Student: The target is a tetratricopeptide repeat protein from Cyanophyceae, possibly just one domain of it: MTRQAFEKEAEAASLIAETLDAEPTRSVLHCSAASLAIESGEFQTAERLIAITLSGNPRPEIAEELKDLFIQINLNQYLKRQGIDLDINELRELVNQ

The starting minibinder is: SLKVLRARNGKVITEATLEAVYDAIEENFRRSARSLGDPEAERRVEAAFEEELEELRELFRRAFERAN

Predicted complex (target, then binder):
Amino acid sequence: MTRQAFEKEAEAASLIAETLDAEPTRSVLHCSAASLAIESGEFQTAERLIAITLSGNPRPEIAEELKDLFIQINLNQYLKRQGIDLDINELRELVNQ
Amino acid sequence: SLKVLRARNGKVITEATLEAVYDAIEENFRRSARSLGDPEAERRVEAAFEEELEELRELFRRAFERAN
């Protein structure tokens, strides 16, 4: 019987979710679970995991990565439905030239 | 002059398209923040996402300026 790594990672994250001072472990586990949720197509779950992480005290570097990830999920999902192929990171590089 | 962005596949992105994107993103992050079930946590998360959404608006504003 195949078991998804996402379910294992989400379970580990849920065990530490309320322990706000368990950084960086809390943020690392939630970030990992969110990434796996995305790979599994569970975008609402990934968004919730990001929100849970940001509600605590993540290190600034991790917080910025998670906020970027949330934006990428939503932007990619919406634009894909419209048939638009846009990479936000390429756009950022263009603007910063 | 008319300002548009072109995606990799040649599709045109207008300001109206982006406004719909911003609305969808805002709806989703507010839903995610509400799902936490803690008003204080919700406010912290909403503030973080509102800042990020403003950065996205600025990015596209600059991109439109570059496209002329």

Tutor: Every structure and change in binding here is computed rather than measured.

Student: What does swapping the binder's valine 4 to threonine do to its affinity?

Tutor: Nothing meaningful is predicted. Neither side chain keeps steady contact with the target from this loop, so the starting design remains our reference, the best so far.

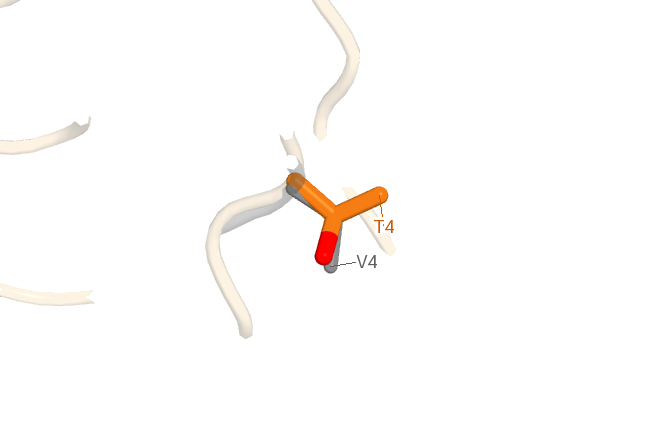
Valine 4 to threonine, with the old side chain gray and the new orange; target residues, blue in close-ups, are too distant to appear. These views use one predicted model apiece and draw its polar contacts as dashes; the discussion ignores those that don't recur across predictions.

Student: Would arginine 66 to lysine improve our hit?

Tutor: No, it's a lateral move in the predictions. From the binder's second helix, Arg66 hydrogen-bonds to the target's backbone at Leu94, Val95 and Gln97. Lysine, also long and positive, loses the Leu94 bond but rests against Val95. Arginine stays.

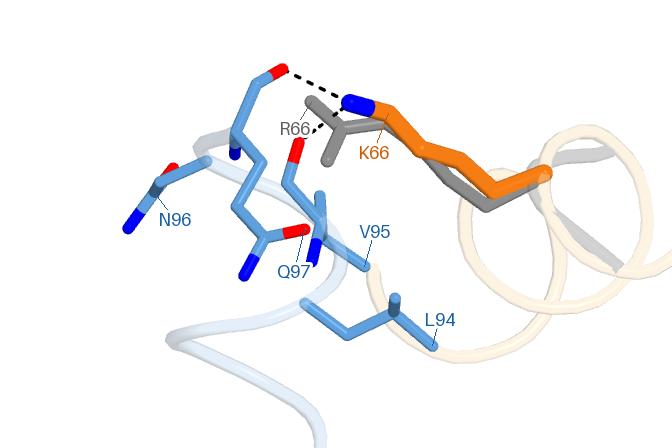
Arginine 66 to lysine, beside target Leu94, Val95, Asn96 and Gln97.

Student: Will glutamate 51 to lysine let the binder engage more strongly?

Tutor: No, about as strongly, by prediction. Glu51, in the second helix, only grazes target Lys67, and lysine has no steady partner. Charge probably matters little so far out, and the reference stands.

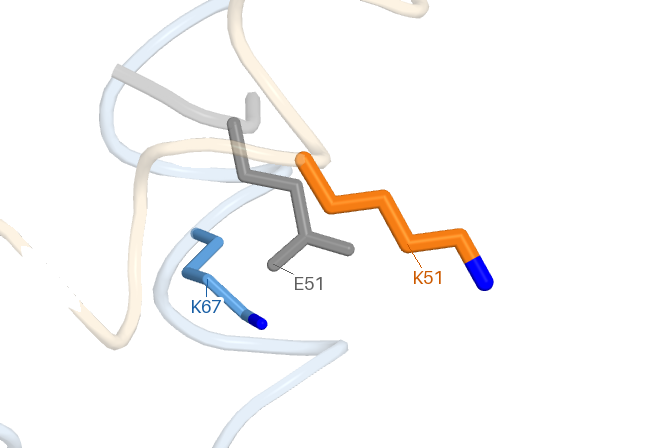
Glutamate 51 to lysine, near target Lys67.

Student: Should arginine 66 to leucine raise or lower binding?

Tutor: Neither is expected, so it isn't kept. Leucine gives up the backbone hydrogen bonds and lies against target Leu94 and Val95. Nonpolar contact may make up for the lost bonds.

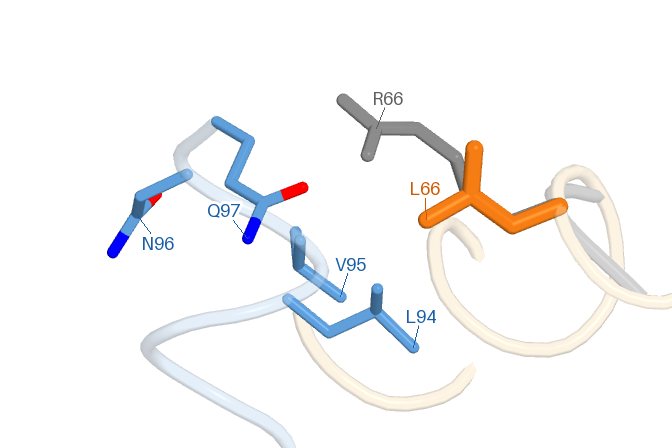
Arginine 66 to leucine, beside target Leu94, Val95, Asn96 and Gln97.

Student: What does phenylalanine 29 to tryptophan do to affinity?

Tutor: Predicted affinity holds steady, as does the reference. Phe29, in the first helix, meets target Phe70, and tryptophan also reaches Leu54 and Lys67. But the binder's Phe49 loses touch with target Ile50, Leu54 and Phe70, so the bigger ring seems merely to take over its neighbor's work.

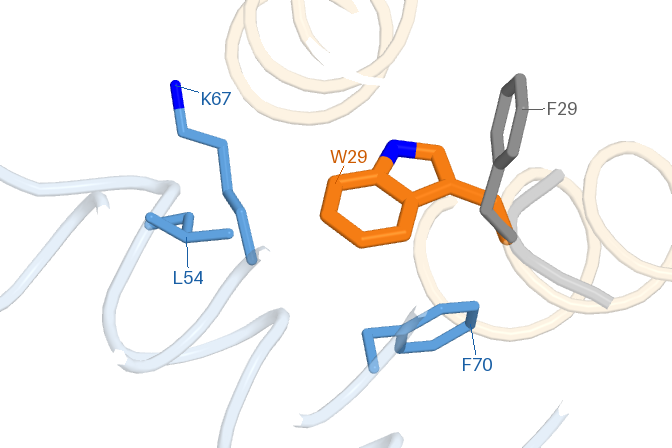
Phenylalanine 29 to tryptophan, with target Leu54, Lys67 and Phe70.

Student: Would valine 21 to alanine give us a better hit?

Tutor: Yes, a predicted improvement, and it becomes the reference. Both residues touch target Tyr78 from the first helix. With alanine, the binder's Ile25 reaches target Leu75 and its Ala48 backbone hydrogen-bonds to target Lys67, though some contacts elsewhere fade. The smaller side chain may let the helices settle more snugly.

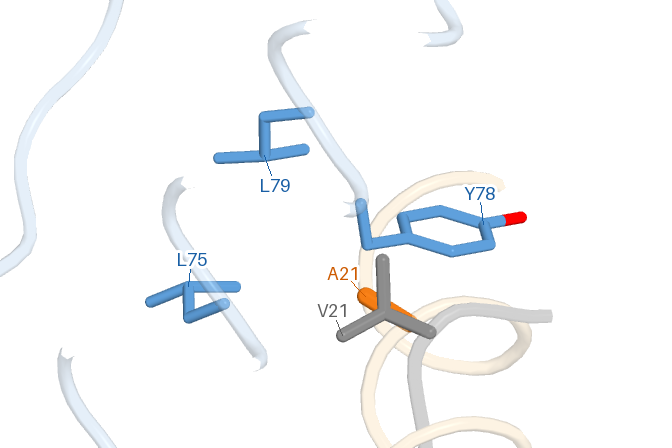
Valine 21 to alanine, with target Leu75, Tyr78 and Leu79.

Student: Will arginine 8 to tyrosine, alanine 20 to proline, phenylalanine 49 to histidine and glutamate 52 to alanine together strengthen engagement?

Tutor: No, predicted binding weakens, and all are dropped. In the binder's loop, Tyr8 keeps the backbone bond to target Asp85 but loses arginine's salt bridges to Asp85 and Glu90. The more polar His49 retains target Phe70 but lets go of Leu54 and Lys67. Ala52 removes a negative charge near target Glu64 and Asp68, and Pro20 leans on target Tyr78, although proline can strain a helix. The losses may outweigh the gains, but no single swap can be blamed.

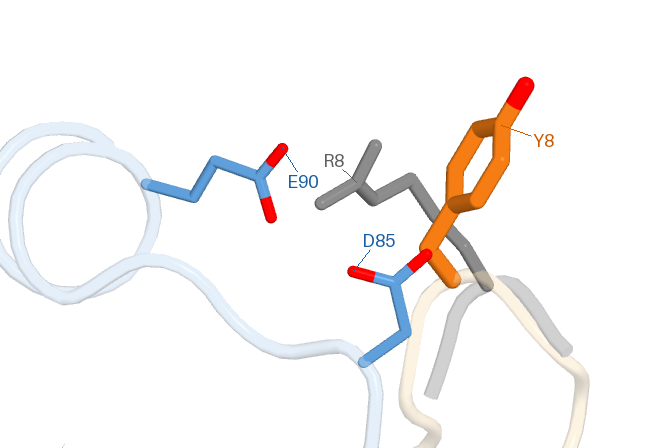
Arginine 8 to tyrosine, with target Asp85 and Glu90.

Student: Would you expect alanine 7 to aspartate, lysine 11 to glutamate, leucine 36 to glutamate and leucine 59 to phenylalanine to raise or lower binding?

Tutor: Lower it sharply, by prediction, so the reference stays. The variant cannot be placed reliably on the target, leaving only the old contacts as clues. Ala7 sat by target Asp85, which could repel aspartate. Lys11 touched target Ile84, and Leu36 met Ala51 and Ile52, nonpolar partners ill suited to glutamate. Leu59 nestled among target Ile88, Leu91, Arg92 and Val95, where a ring might not fit. Any of these could contribute.

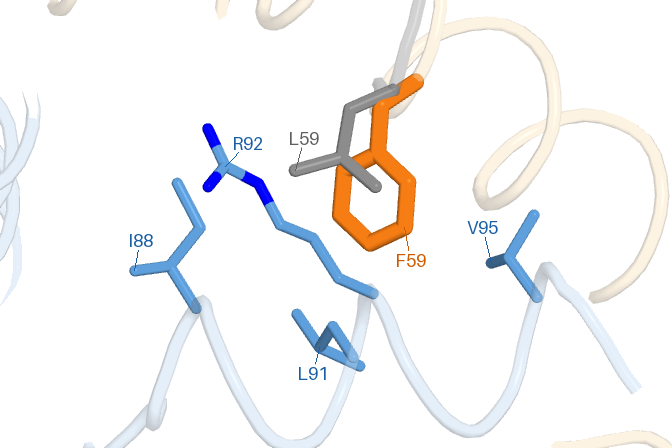
Leucine 59 to phenylalanine, with target Ile88, Leu91, Arg92 and Val95.

Student: How does phenylalanine 60 to leucine affect affinity?

Tutor: The prediction hardly moves, and phenylalanine stays. Its ring bears on target Leu75 and Leu91, which leucine only brushes. The binder's Ala63 picks up contact with Leu91, perhaps compensating.

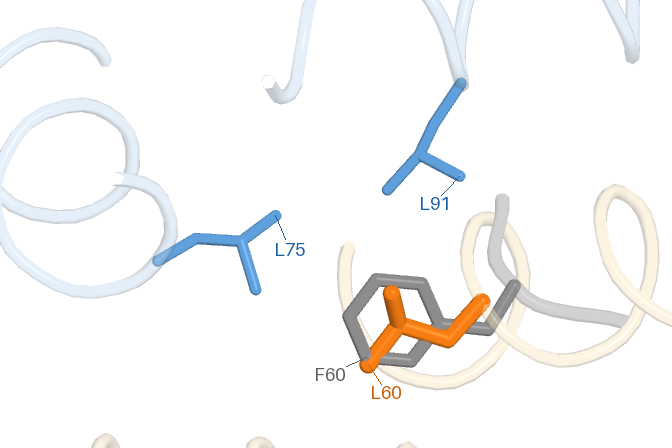
Phenylalanine 60 to leucine, with target Leu75 and Leu91.

Student: Would phenylalanine 29 to isoleucine improve on the reference?

Tutor: Yes, it's predicted to, and we carry it forward. Isoleucine still meets target Phe70, while the binder's Phe49 now reaches target Ile71. Considering that tryptophan brought no gain, a compact side chain here may leave Phe49 room to fit better.

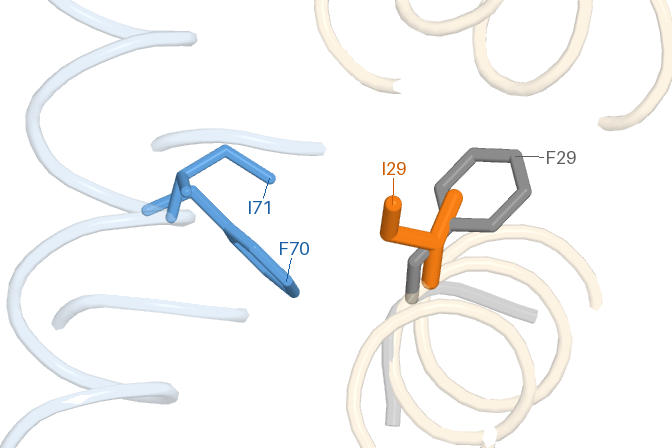
Phenylalanine 29 to isoleucine, with target Phe70 and Ile71.

Student: Will leucine 5 to isoleucine, isoleucine 13 to valine, serine 32 to threonine and arginine 61 to glutamate together make the binder engage more strongly?

Tutor: Yes, more strongly in the predictions, making this the reference. In the binder's strands, Ile5 firms up a faint contact with target Leu94, while Val13 keeps target Ile84 but loses Leu86. Thr32 lies against target Glu47, whereas serine met Phe70. Position 61 has no steady partner either way. The binder's Asn9 also gains a hydrogen bond to target Asp85's backbone. Branched residues like isoleucine and valine suit strands, but the credit belongs to the set.

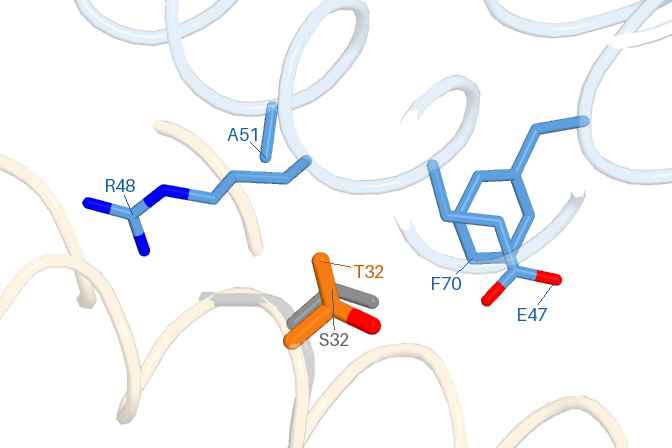
Serine 32 to threonine, with target Glu47, Arg48, Ala51 and Phe70.

Student: Should asparagine 9 to glutamine, leucine 53 to methionine, leucine 56 to isoleucine and alanine 67 to leucine raise or lower binding?

Tutor: Lower it, the predictions say, so none is kept. Along the second helix, Met53, Ile56 and Leu67 add contact with target Ile71, Ile88 and Leu94, respectively. But the longer Gln9 loses asparagine's hydrogen bonds to the target's backbone at Gly83 and Asp85, and the binder's Arg8 loses its backbone bond to Asp85. That loosened loop is a plausible cause, though this round doesn't isolate it.

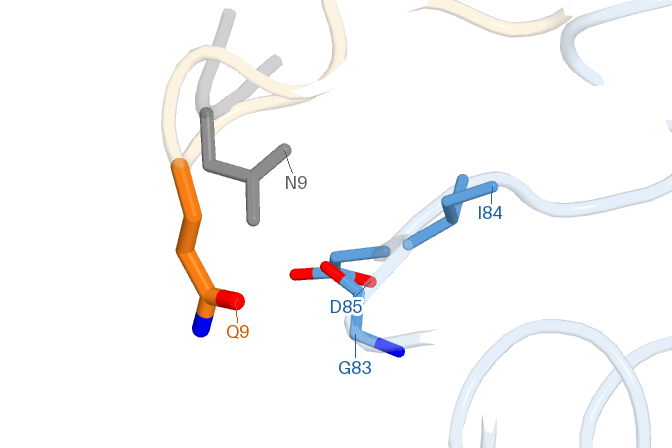
Asparagine 9 to glutamine, with target Gly83, Ile84 and Asp85.

Student: What does arginine 66 to lysine do to affinity in the current reference?

Tutor: Again, no real change is predicted, and arginine stays. Both residues touch target Leu94 and Val95 and hydrogen-bond to Gln97's backbone. Lysine lacks the bond to Val95, which appears dispensable.

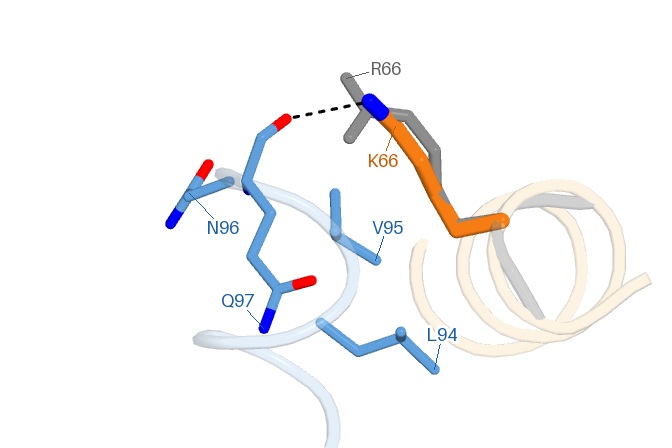
Arginine 66 to lysine, alongside target Leu94, Val95, Asn96 and Gln97.

Student: Would asparagine 9 to phenylalanine improve our hit?

Tutor: No, it's a predicted setback, and we keep asparagine. The ring finds target Leu86, Leu91 and Leu94, but the bonds to Gly83 and Asp85 vanish, along with the backbone pairing of binder Arg8 to Asp85. As with glutamine, the loop loses its hold, suggesting that asparagine's short polar side chain anchors it.

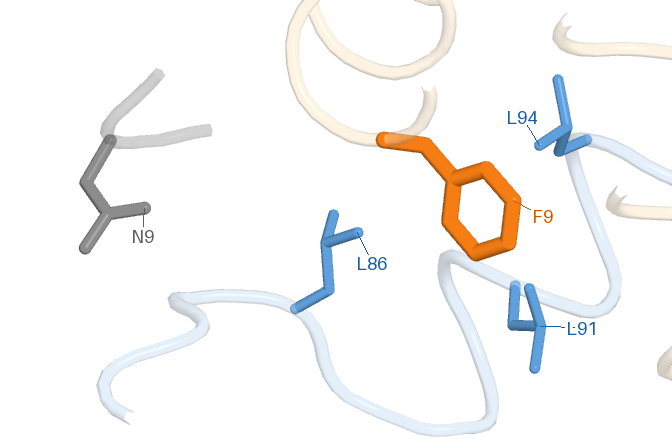
Asparagine 9 to phenylalanine, with the old binder overlaid on the new pose beside target Leu86, Leu91 and Leu94.

Student: Will isoleucine 25 to leucine strengthen engagement?

Tutor: No, modelled binding is about the same, so isoleucine stays. Leucine keeps target Asn74 and Leu75 and adds Phe70 and Ile71. The contacts don't explain why that brings no gain.

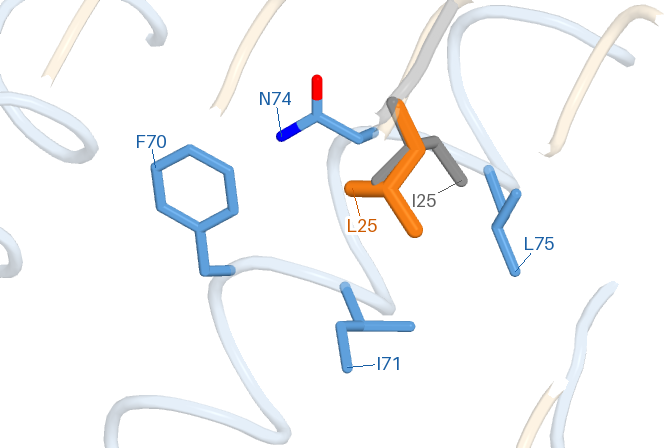
Isoleucine 25 to leucine, with target Phe70, Ile71, Asn74 and Leu75.

Student: Would arginine 62 to glutamate raise or lower binding?

Tutor: Neither, by prediction, and the reference stands. Both rest against target Val95, probably through their carbon stems, making the charge unimportant.

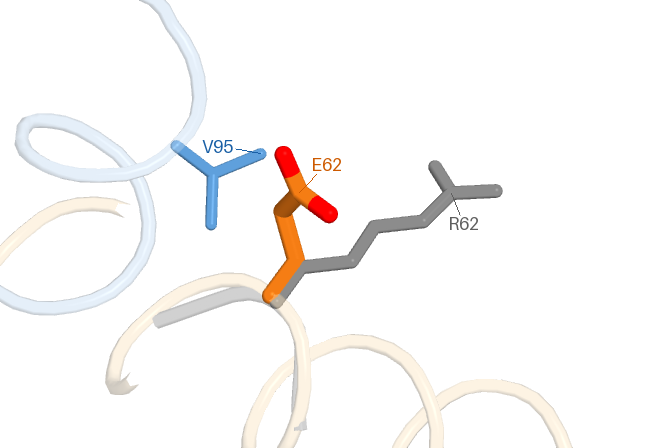
Arginine 62 to glutamate, beside target Val95.

Student: Which design comes out best overall?

Tutor: The one carrying Ile5, Val13, Ala21, Ile29, Thr32 and Glu61. It is predicted to bind far better than the start, with a confidently modelled interface: SLKVIRARNGKVVTEATLEAAYDAIEENIRRTARSLGDPEAERRVEAAFEEELEELRELFERAFERAN

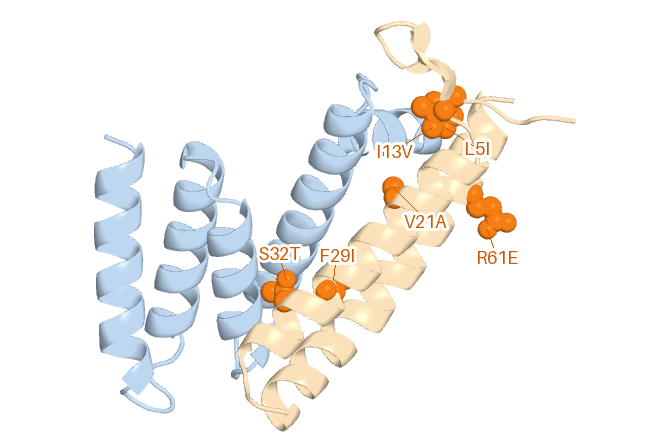
The final complex, with the target pale blue, the binder pale orange and side chains that differ from the start as orange spheres.

Student: So what does this target want from a binder?

Tutor: The predictions favor a polar loop anchor beside well-fitted nonpolar helices. The anchor is binder Asn9, bonding to the target's backbone at Gly83 and Asp85, with Arg8 facing acidic Asp85 and Glu90. On the helices, they favor small Ala21 against target Tyr78 and compact Ile29 against Phe70, next to Phe49 spanning target Leu54, Lys67, Phe70 and Ile71. Binder Leu36 and Leu59 cover further nonpolar patches, though they, like Arg8 and Phe49, were changed only in groups.

Binder positions 4, 25, 51, 60, 62 and 66 tolerate the swaps tried. The predictions argue against larger residues at 9 and, more tentatively, against acids facing Asp85 or nonpolar patches, and extra bulk at 59. Added contacts seem a poor trade when they cost the loop its hydrogen bonds.